Mutating a minibinder against a Micromonospora BON domain

The surface covered by the binder combined a helix, the exposed edge of a neighboring β-strand and the loops around them, on a BON domain-containing protein from Micromonospora. The binder was a 73-residue miniprotein with strands and helices of its own.

Target sequence: MTYPWFFPHEFPSLFETRPTSEDARLACRLLDRMQRDPLLRHERICIEVQNRVVILDGVVSSAEVSAAAHDRAWSTPGVHDVNNRLRASAD

Starting binder: SALPPGGYFPIAWLRPDGSPRVVAAPRGSLTRAEFEAIYREIREVSPAMAERARARYRRDRREVREEARRRAQ

Predicted starting complex, target first:
């Protein structure tokens, strides 16, 4: 049994193979949705998932970005709760 | 492949070029060098999350070592 994990640049294809645990799958689903959102795709956001609770942390460019990330997390299938710890660097 | 049950590092982030990264490794399976590389990347985004990851990494390694000792007897 091979366990997926990802280092930058060495294993981009393992991300596409998808982790099998439910929390890891949820993290991948949310990350993919954020990557596709023009408001979020260039923001520095870290995601942690435990027991279907999403924790968002990082410094983002605005409160609007923080709200958008929060909404994206809640709309992601499998999420039970969102703990938004994002801080806005401007205003 | 299926991951074993239990707590892994389902920590994910976007790199500056927009490429996604996810860490989902079996408990205690990361070497120190592997973890340190991951820690440096996470810390640039969320120092708090990096410290949580380090605490979990240390705890997981200790637990796996303790489990191995019990099984060796």
């Amino acid at each position: 049994m091979t366990y997926p994990w990802f280092f930058p640049h060495e294993f981009p294809s393992l991300f596409e193979t998808r982790p099998t645990s439910e929390d890891a799958r949820l993290a991948c689903r949310l990350l993919d949705r954020m990557q596709r959102d023009p408001l979020l795709r260039h923001e520095r956001i870290c995601i942690e998932v435990q027991n279907r609770v999403v924790i968002l942390d990082g410094v983002v460019s605005s409160a609007e970005v923080s709200a958008a990330a929060h909404d994206r997390a809640w709309s992601t299938p499998g999420v039970h709760d969102v703990n938004n710890r994002l801080r806005a660097s401007a205003d | 492949s299926a991951l074993p049950p239990g707590g892994y590092f389902p920590i994910a982030w976007l790199r500056p070029d927009g490429s996604p990264r996810v860490v989902a490794a079996p408990r205690g399976s990361l070497t120190r060098a592997e973890f340190e590389a991951i820690y440096r990347e996470i810390r640039e985004v969320s120092p708090a999350m990096a410290e949580r990851a380090r605490a979990r990494y240390r705890r997981d390694r200790r637990e796996v070592r303790e489990e191995a000792r019990r099984r060796a007897q």

At the start, the binder's first strand paired with the target's backbone at Ile47 and Val49, while its helices lay near the target's Cys46, Glu48 and Asp57. All structures and outcomes here were computed, and none was checked by experiment. Each candidate carried mutations in the binder and was compared with the baseline, the best design up to that point.

1. Changing serine 46 to asparagine lowered predicted affinity. The loop serine had rested against the target's Asp57 and hydrogen-bonded to it. Asparagine can also donate hydrogen bonds, but its longer side chain may not have fitted that spacing, and the candidate could not be placed reliably.

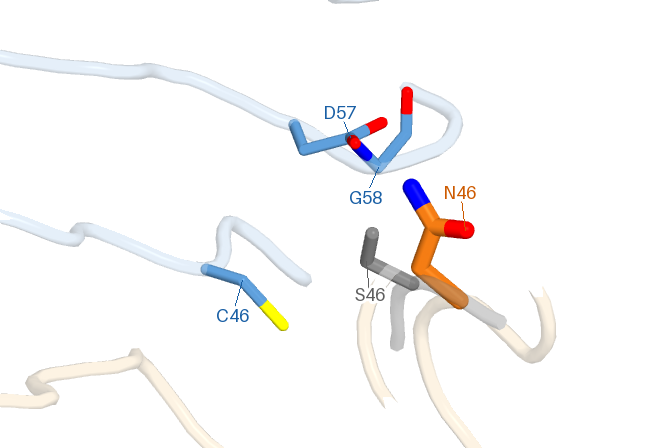
Serine 46 to asparagine near the target's Cys46, Asp57 and Gly58, with the old side chain gray, the new one orange and target residues blue. Dashes in these pictures mark polar contacts in a single prediction; the discussion ignores those that don't recur across predictions.

2. Leucine 14 to proline, together with methionine 49 to glutamate, scored far below the baseline. Leu14 had touched the target's Leu31, Gln35 and Arg41, and Met49 had lain across its strand surface, including Ile55 and Asp57. No dependable complex emerged. Proline disrupts strands, and glutamate would face the target's acidic Glu48 and Asp57, so either could have been responsible.

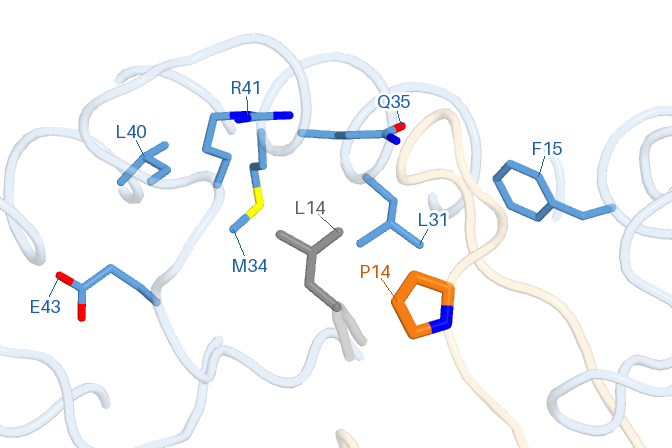
Leucine 14 to proline, overlaid on the earlier pose, near the target's Leu31, Gln35 and Arg41.

3. Proline 20 to glutamate brought a large predicted loss. The proline ring had sat against Leu31 and Gln35 on the target's helix. The new binding mode was uncertain, but a charge probably suited this partly nonpolar spot poorly.

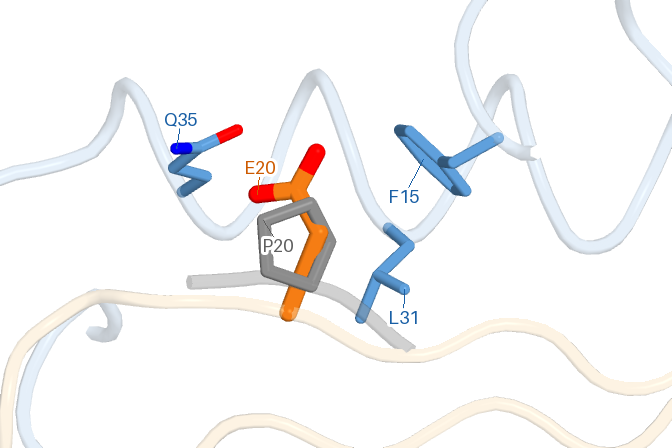
Proline 20 to glutamate, overlaid on the earlier pose, beside the target's Phe15, Leu31 and Gln35.

4. Alanine 2 to serine left predicted affinity about level. The alanine had only grazed the target's Thr20, and the serine found no lasting partner. A backbone hydrogen bond appeared between the binder's Leu14 and the target's Ile45, without evident benefit.

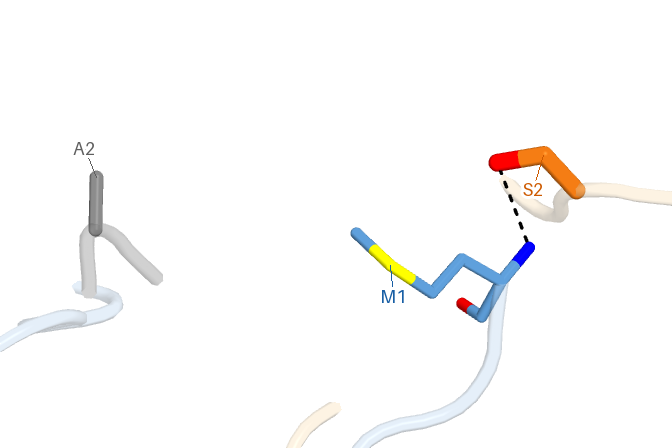
Alanine 2 to serine near the target's Met1, with the old binder overlaid on the new pose.

5. The calculation strongly disfavored proline 26 to tryptophan combined with serine 46 to phenylalanine. Pro26 had made no consistent target contact, whereas Ser46 had bonded to the target's Asp57, which phenylalanine's side chain cannot do. The complex was left unresolved. This fitted a preference for serine at 46, although the tryptophan may also have mattered.

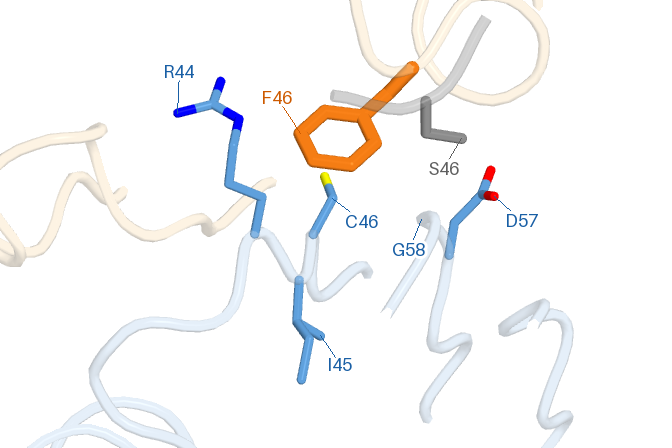
Serine 46 to phenylalanine near the target's Arg44, Cys46 and Asp57.

6. With valine 22 to alanine, predicted affinity rose. Valine had pressed on the target's Cys28, while alanine only brushed it and its neighbors. The binder's Leu14 gained packing and a backbone hydrogen bond with the target's Ile45, and Pro16 bonded through its backbone to the target's His42, although some packing on the target's Arg41 and Trp5 disappeared. Removing bulk perhaps let the binder settle better along the strand edge. This candidate became the baseline.

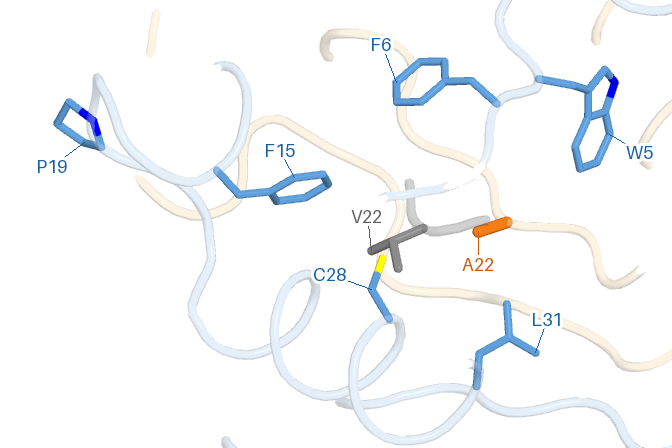
Valine 22 to alanine among the target's Trp5, Phe6, Cys28 and Leu31.

7. Leucine 30 to phenylalanine was predicted to be harmless but no improvement. The loop leucine had leaned on the target's Pro4. The binder shifted and the phenylalanine held no contact, suggesting that this peripheral packing mattered little.

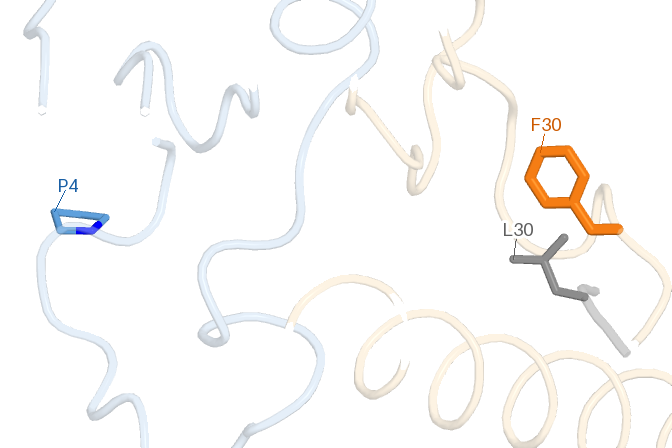
Leucine 30 to phenylalanine near the target's Pro4.

8. Arginine 15 to glutamine plus isoleucine 42 to glutamine scored below the baseline. Gln15, like the arginine, only skimmed the target's loop around Glu43. Gln42 met the target's Cys46 more closely than isoleucine had, but the binder's Leu14 lost its packing on the target's Ile45. The added contact apparently did not compensate, and neither mutation could be singled out.

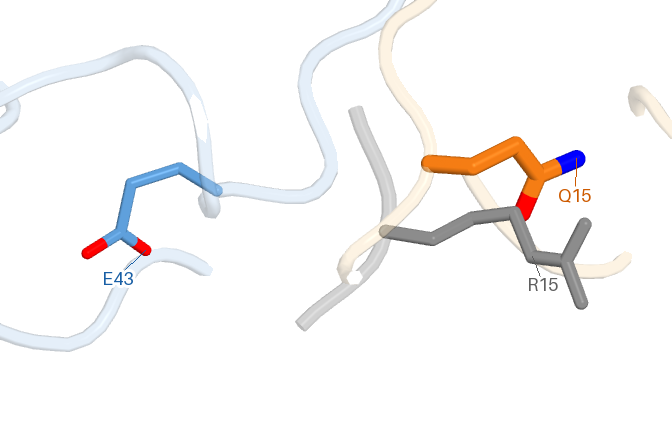
Arginine 15 to glutamine beside the target's Glu43.

9. Predicted affinity fell steeply with arginine 15 to methionine and isoleucine 42 to arginine. Both original residues had made only glancing contacts, and the candidate had no trustworthy pose, so contacts explained little. Replacing a nonpolar helix residue with a charged one might have disturbed the binder's own packing.

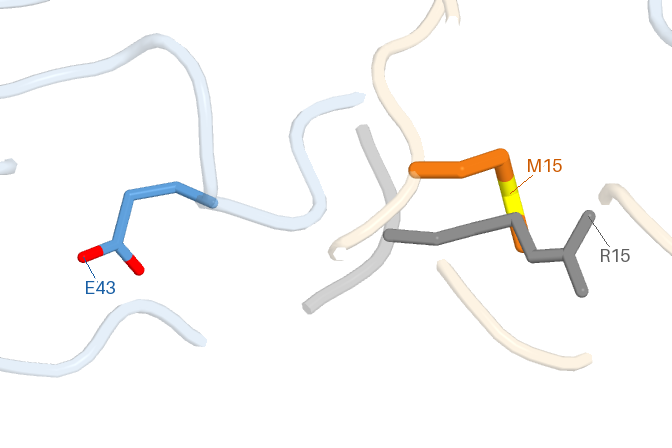
Arginine 15 to methionine beside the target's Glu43.

10. Tryptophan 13 to tyrosine, paired with arginine 15 to alanine, was predicted to be very harmful. Tryptophan had reached the target's Trp5 and Cys46, but the smaller tyrosine kept only Cys46, and Ala15 made no stable contact. The binder moved, losing its packing on the target's Ile45 and its bond to His42. Either mutation might have loosened this end of the strand.

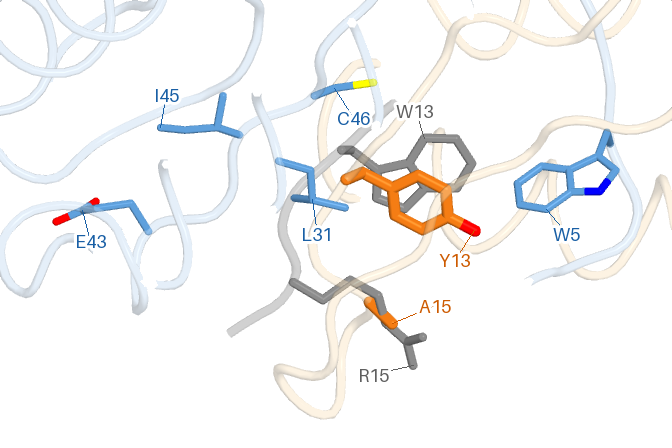
Tryptophan 13 to tyrosine and arginine 15 to alanine, with the target's Trp5, Glu43 and Cys46.

11. A large predicted loss followed alanine 12 to leucine and glutamate 34 to serine. Leu12 kept alanine's contacts with the target's Leu31 and Ile47 and added Ala27, while Ser34 gave up faint contacts with the target's N-terminus. The binder shifted and, despite new bonds to the target's Arg41 and Arg44, its Pro10 lost packing on the target's helix and backbone pairing with Val49. The bulkier leucine may have wedged the strands apart, though it was not tested alone.

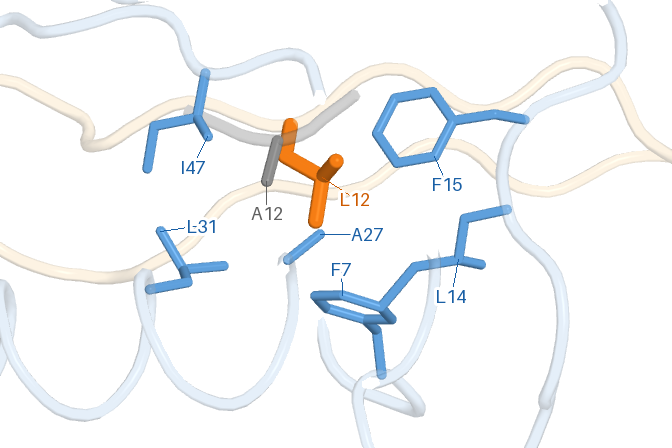
Alanine 12 to leucine among the target's Ala27, Leu31 and Ile47.

12. Glycine 7 to glutamate produced a predicted gain. Glycine had made no regular contact, but glutamate lay against the target's Arg18 and formed a salt bridge with it. In the shifted pose, the binder's Gly6 and Tyr8 made backbone hydrogen bonds with the target's Ser21 and Pro19, respectively. The charge pair plausibly anchored this stretch, and the mutation joined Ala22 in the baseline.

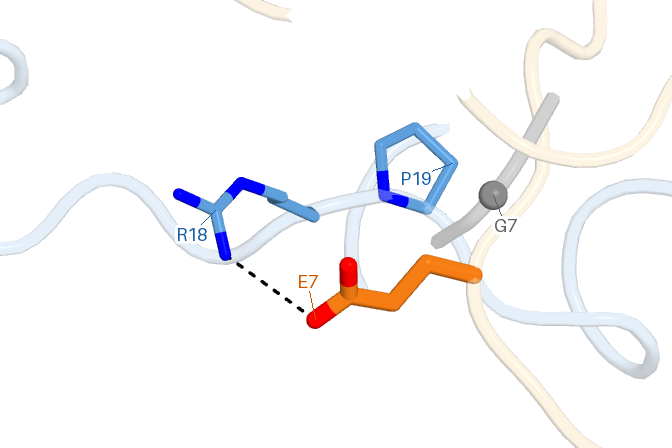
Glycine 7 to glutamate beside the target's Arg18 and Pro19.

13. Proline 4 to histidine with arginine 52 to lysine was disfavored. Lys52 kept the salt bridge to the target's Glu48 and avoided arginine's close approach to the target's positive Arg85. However, His4 lost proline's light touch on the target's Ser21, and the surrounding binder loop lost its Ser21 bond and its packing on the target's Arg18 and Arg25. That pattern pointed toward position 4, without isolating it.

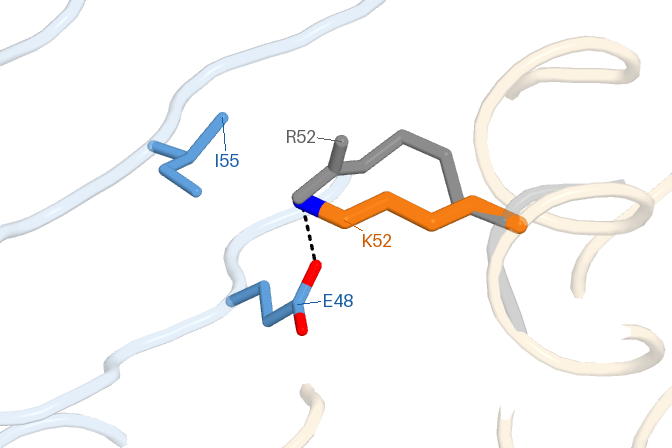
Arginine 52 to lysine near the target's Glu48 and Ile55, with the old binder overlaid on the new pose.

14. Leucine 14 to asparagine alongside proline 20 to leucine reduced predicted affinity. Leu20 preserved proline's contacts. Asn14 kept the backbone pairing with the target's Ile45 but exchanged packing on Leu31, Met34, Gln35 and Ile45 for contacts with the target's Glu43 and Arg44. The binder moved and its Glu7 salt bridge broke. Lost nonpolar packing was a likely contributor.

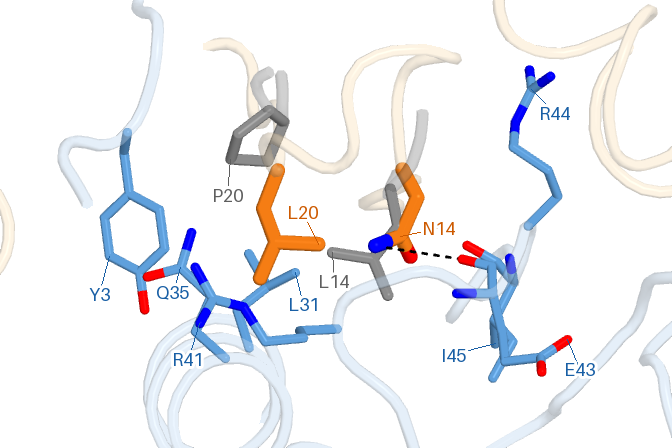
Leucine 14 to asparagine and proline 20 to leucine near the target's Leu31, Gln35 and Ile45, with the old binder overlaid on the new pose.

15. Leucine 14 to lysine scored far below the baseline. Lysine hydrogen-bonded to the target's Gln35 and the backbone of its Leu40, Arg41 and Glu43, but abandoned Leu31, Met34 and Ile45. The binder shifted, and contacts near its N-terminus were lost. This single mutation suggested that polar bonds could not replace leucine's hydrophobic fit.

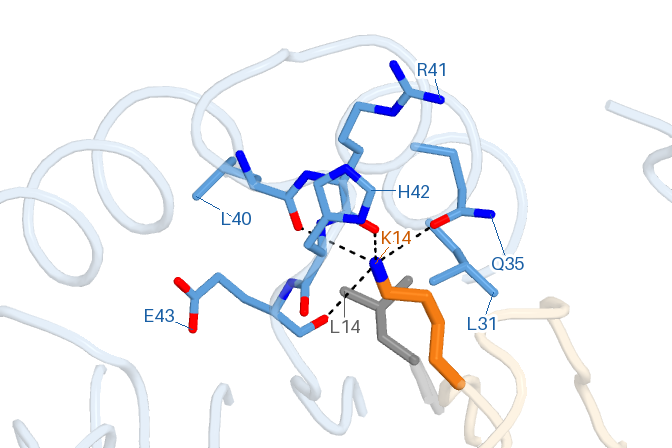
Leucine 14 to lysine near the target's Gln35, Leu40, Arg41 and Glu43, with the old binder overlaid on the new pose.

16. Alanine 48 to isoleucine made no clear difference to the prediction. This helix alanine had scarcely reached the target's Asp57, and isoleucine made no persistent contact, so the extra bulk seemed to go unused.

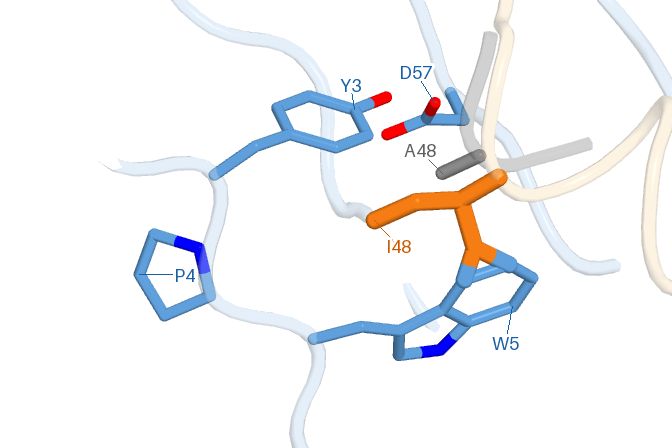
Alanine 48 to isoleucine near the target's Trp5 and Asp57.

17. Proline 10 to asparagine with alanine 24 to isoleucine was predicted to be helpful. Asn10 gave up proline's packing on the target's Pro19 and Asp23, stayed against the target's Ala24 and hydrogen-bonded to the target's Val49 backbone. The binder's Ile24 turned a marginal contact into packing on the target's Ala24 and Cys28. Better strand-edge bonding and fuller helix coverage may both have contributed, and both mutations were kept.

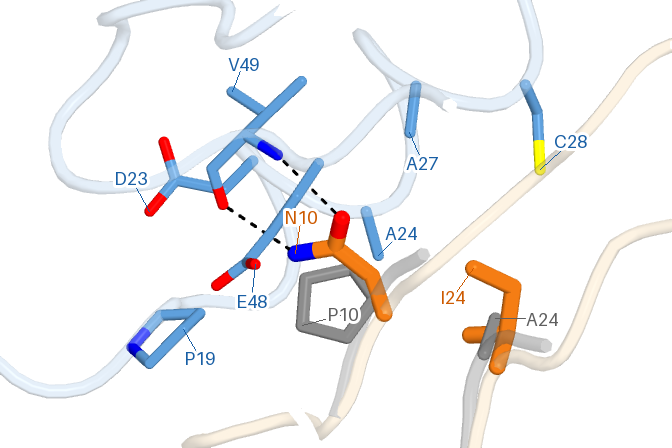
Proline 10 to asparagine and alanine 24 to isoleucine, with the target's Ala24, Cys28 and Val49.

This last candidate was the best overall. Carrying Glu7, Asn10, Ala22 and Ile24, it had a confidently modelled interface and a predicted affinity far above that of the starting design.

Final binder: SALPPGEYFNIAWLRPDGSPRAVIAPRGSLTRAEFEAIYREIREVSPAMAERARARYRRDRREVREEARRRAQ

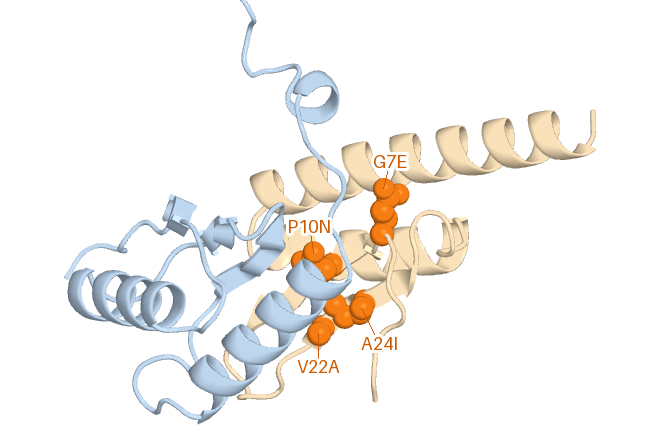
The final complex, with the target pale blue, the binder pale orange and side chains that differ from the start as orange spheres.

Against this target, the predictions favored a binder strand paired with the target's Ile45 and Ile47, with hydrophobic Leu14 filling the patch around the target's Leu31 and Met34. Along the target's helix they favored proline at binder position 20, a small residue at 22 and, introduced together, asparagine at 10 and isoleucine at 24. They also favored an acidic residue at 7 for the target's Arg18 and a small hydroxyl at 46 for its Asp57. The binder's Ala12, Trp13, Met49 and Arg52 remained in the interface, though none was varied alone.

The calculations argued against lysine at 14, glutamate at 20 and larger residues at 46, and more tentatively against asparagine or proline at 14 and bulk at 12. The mutations tried at peripheral positions 2, 30 and 48 offered no predicted benefit.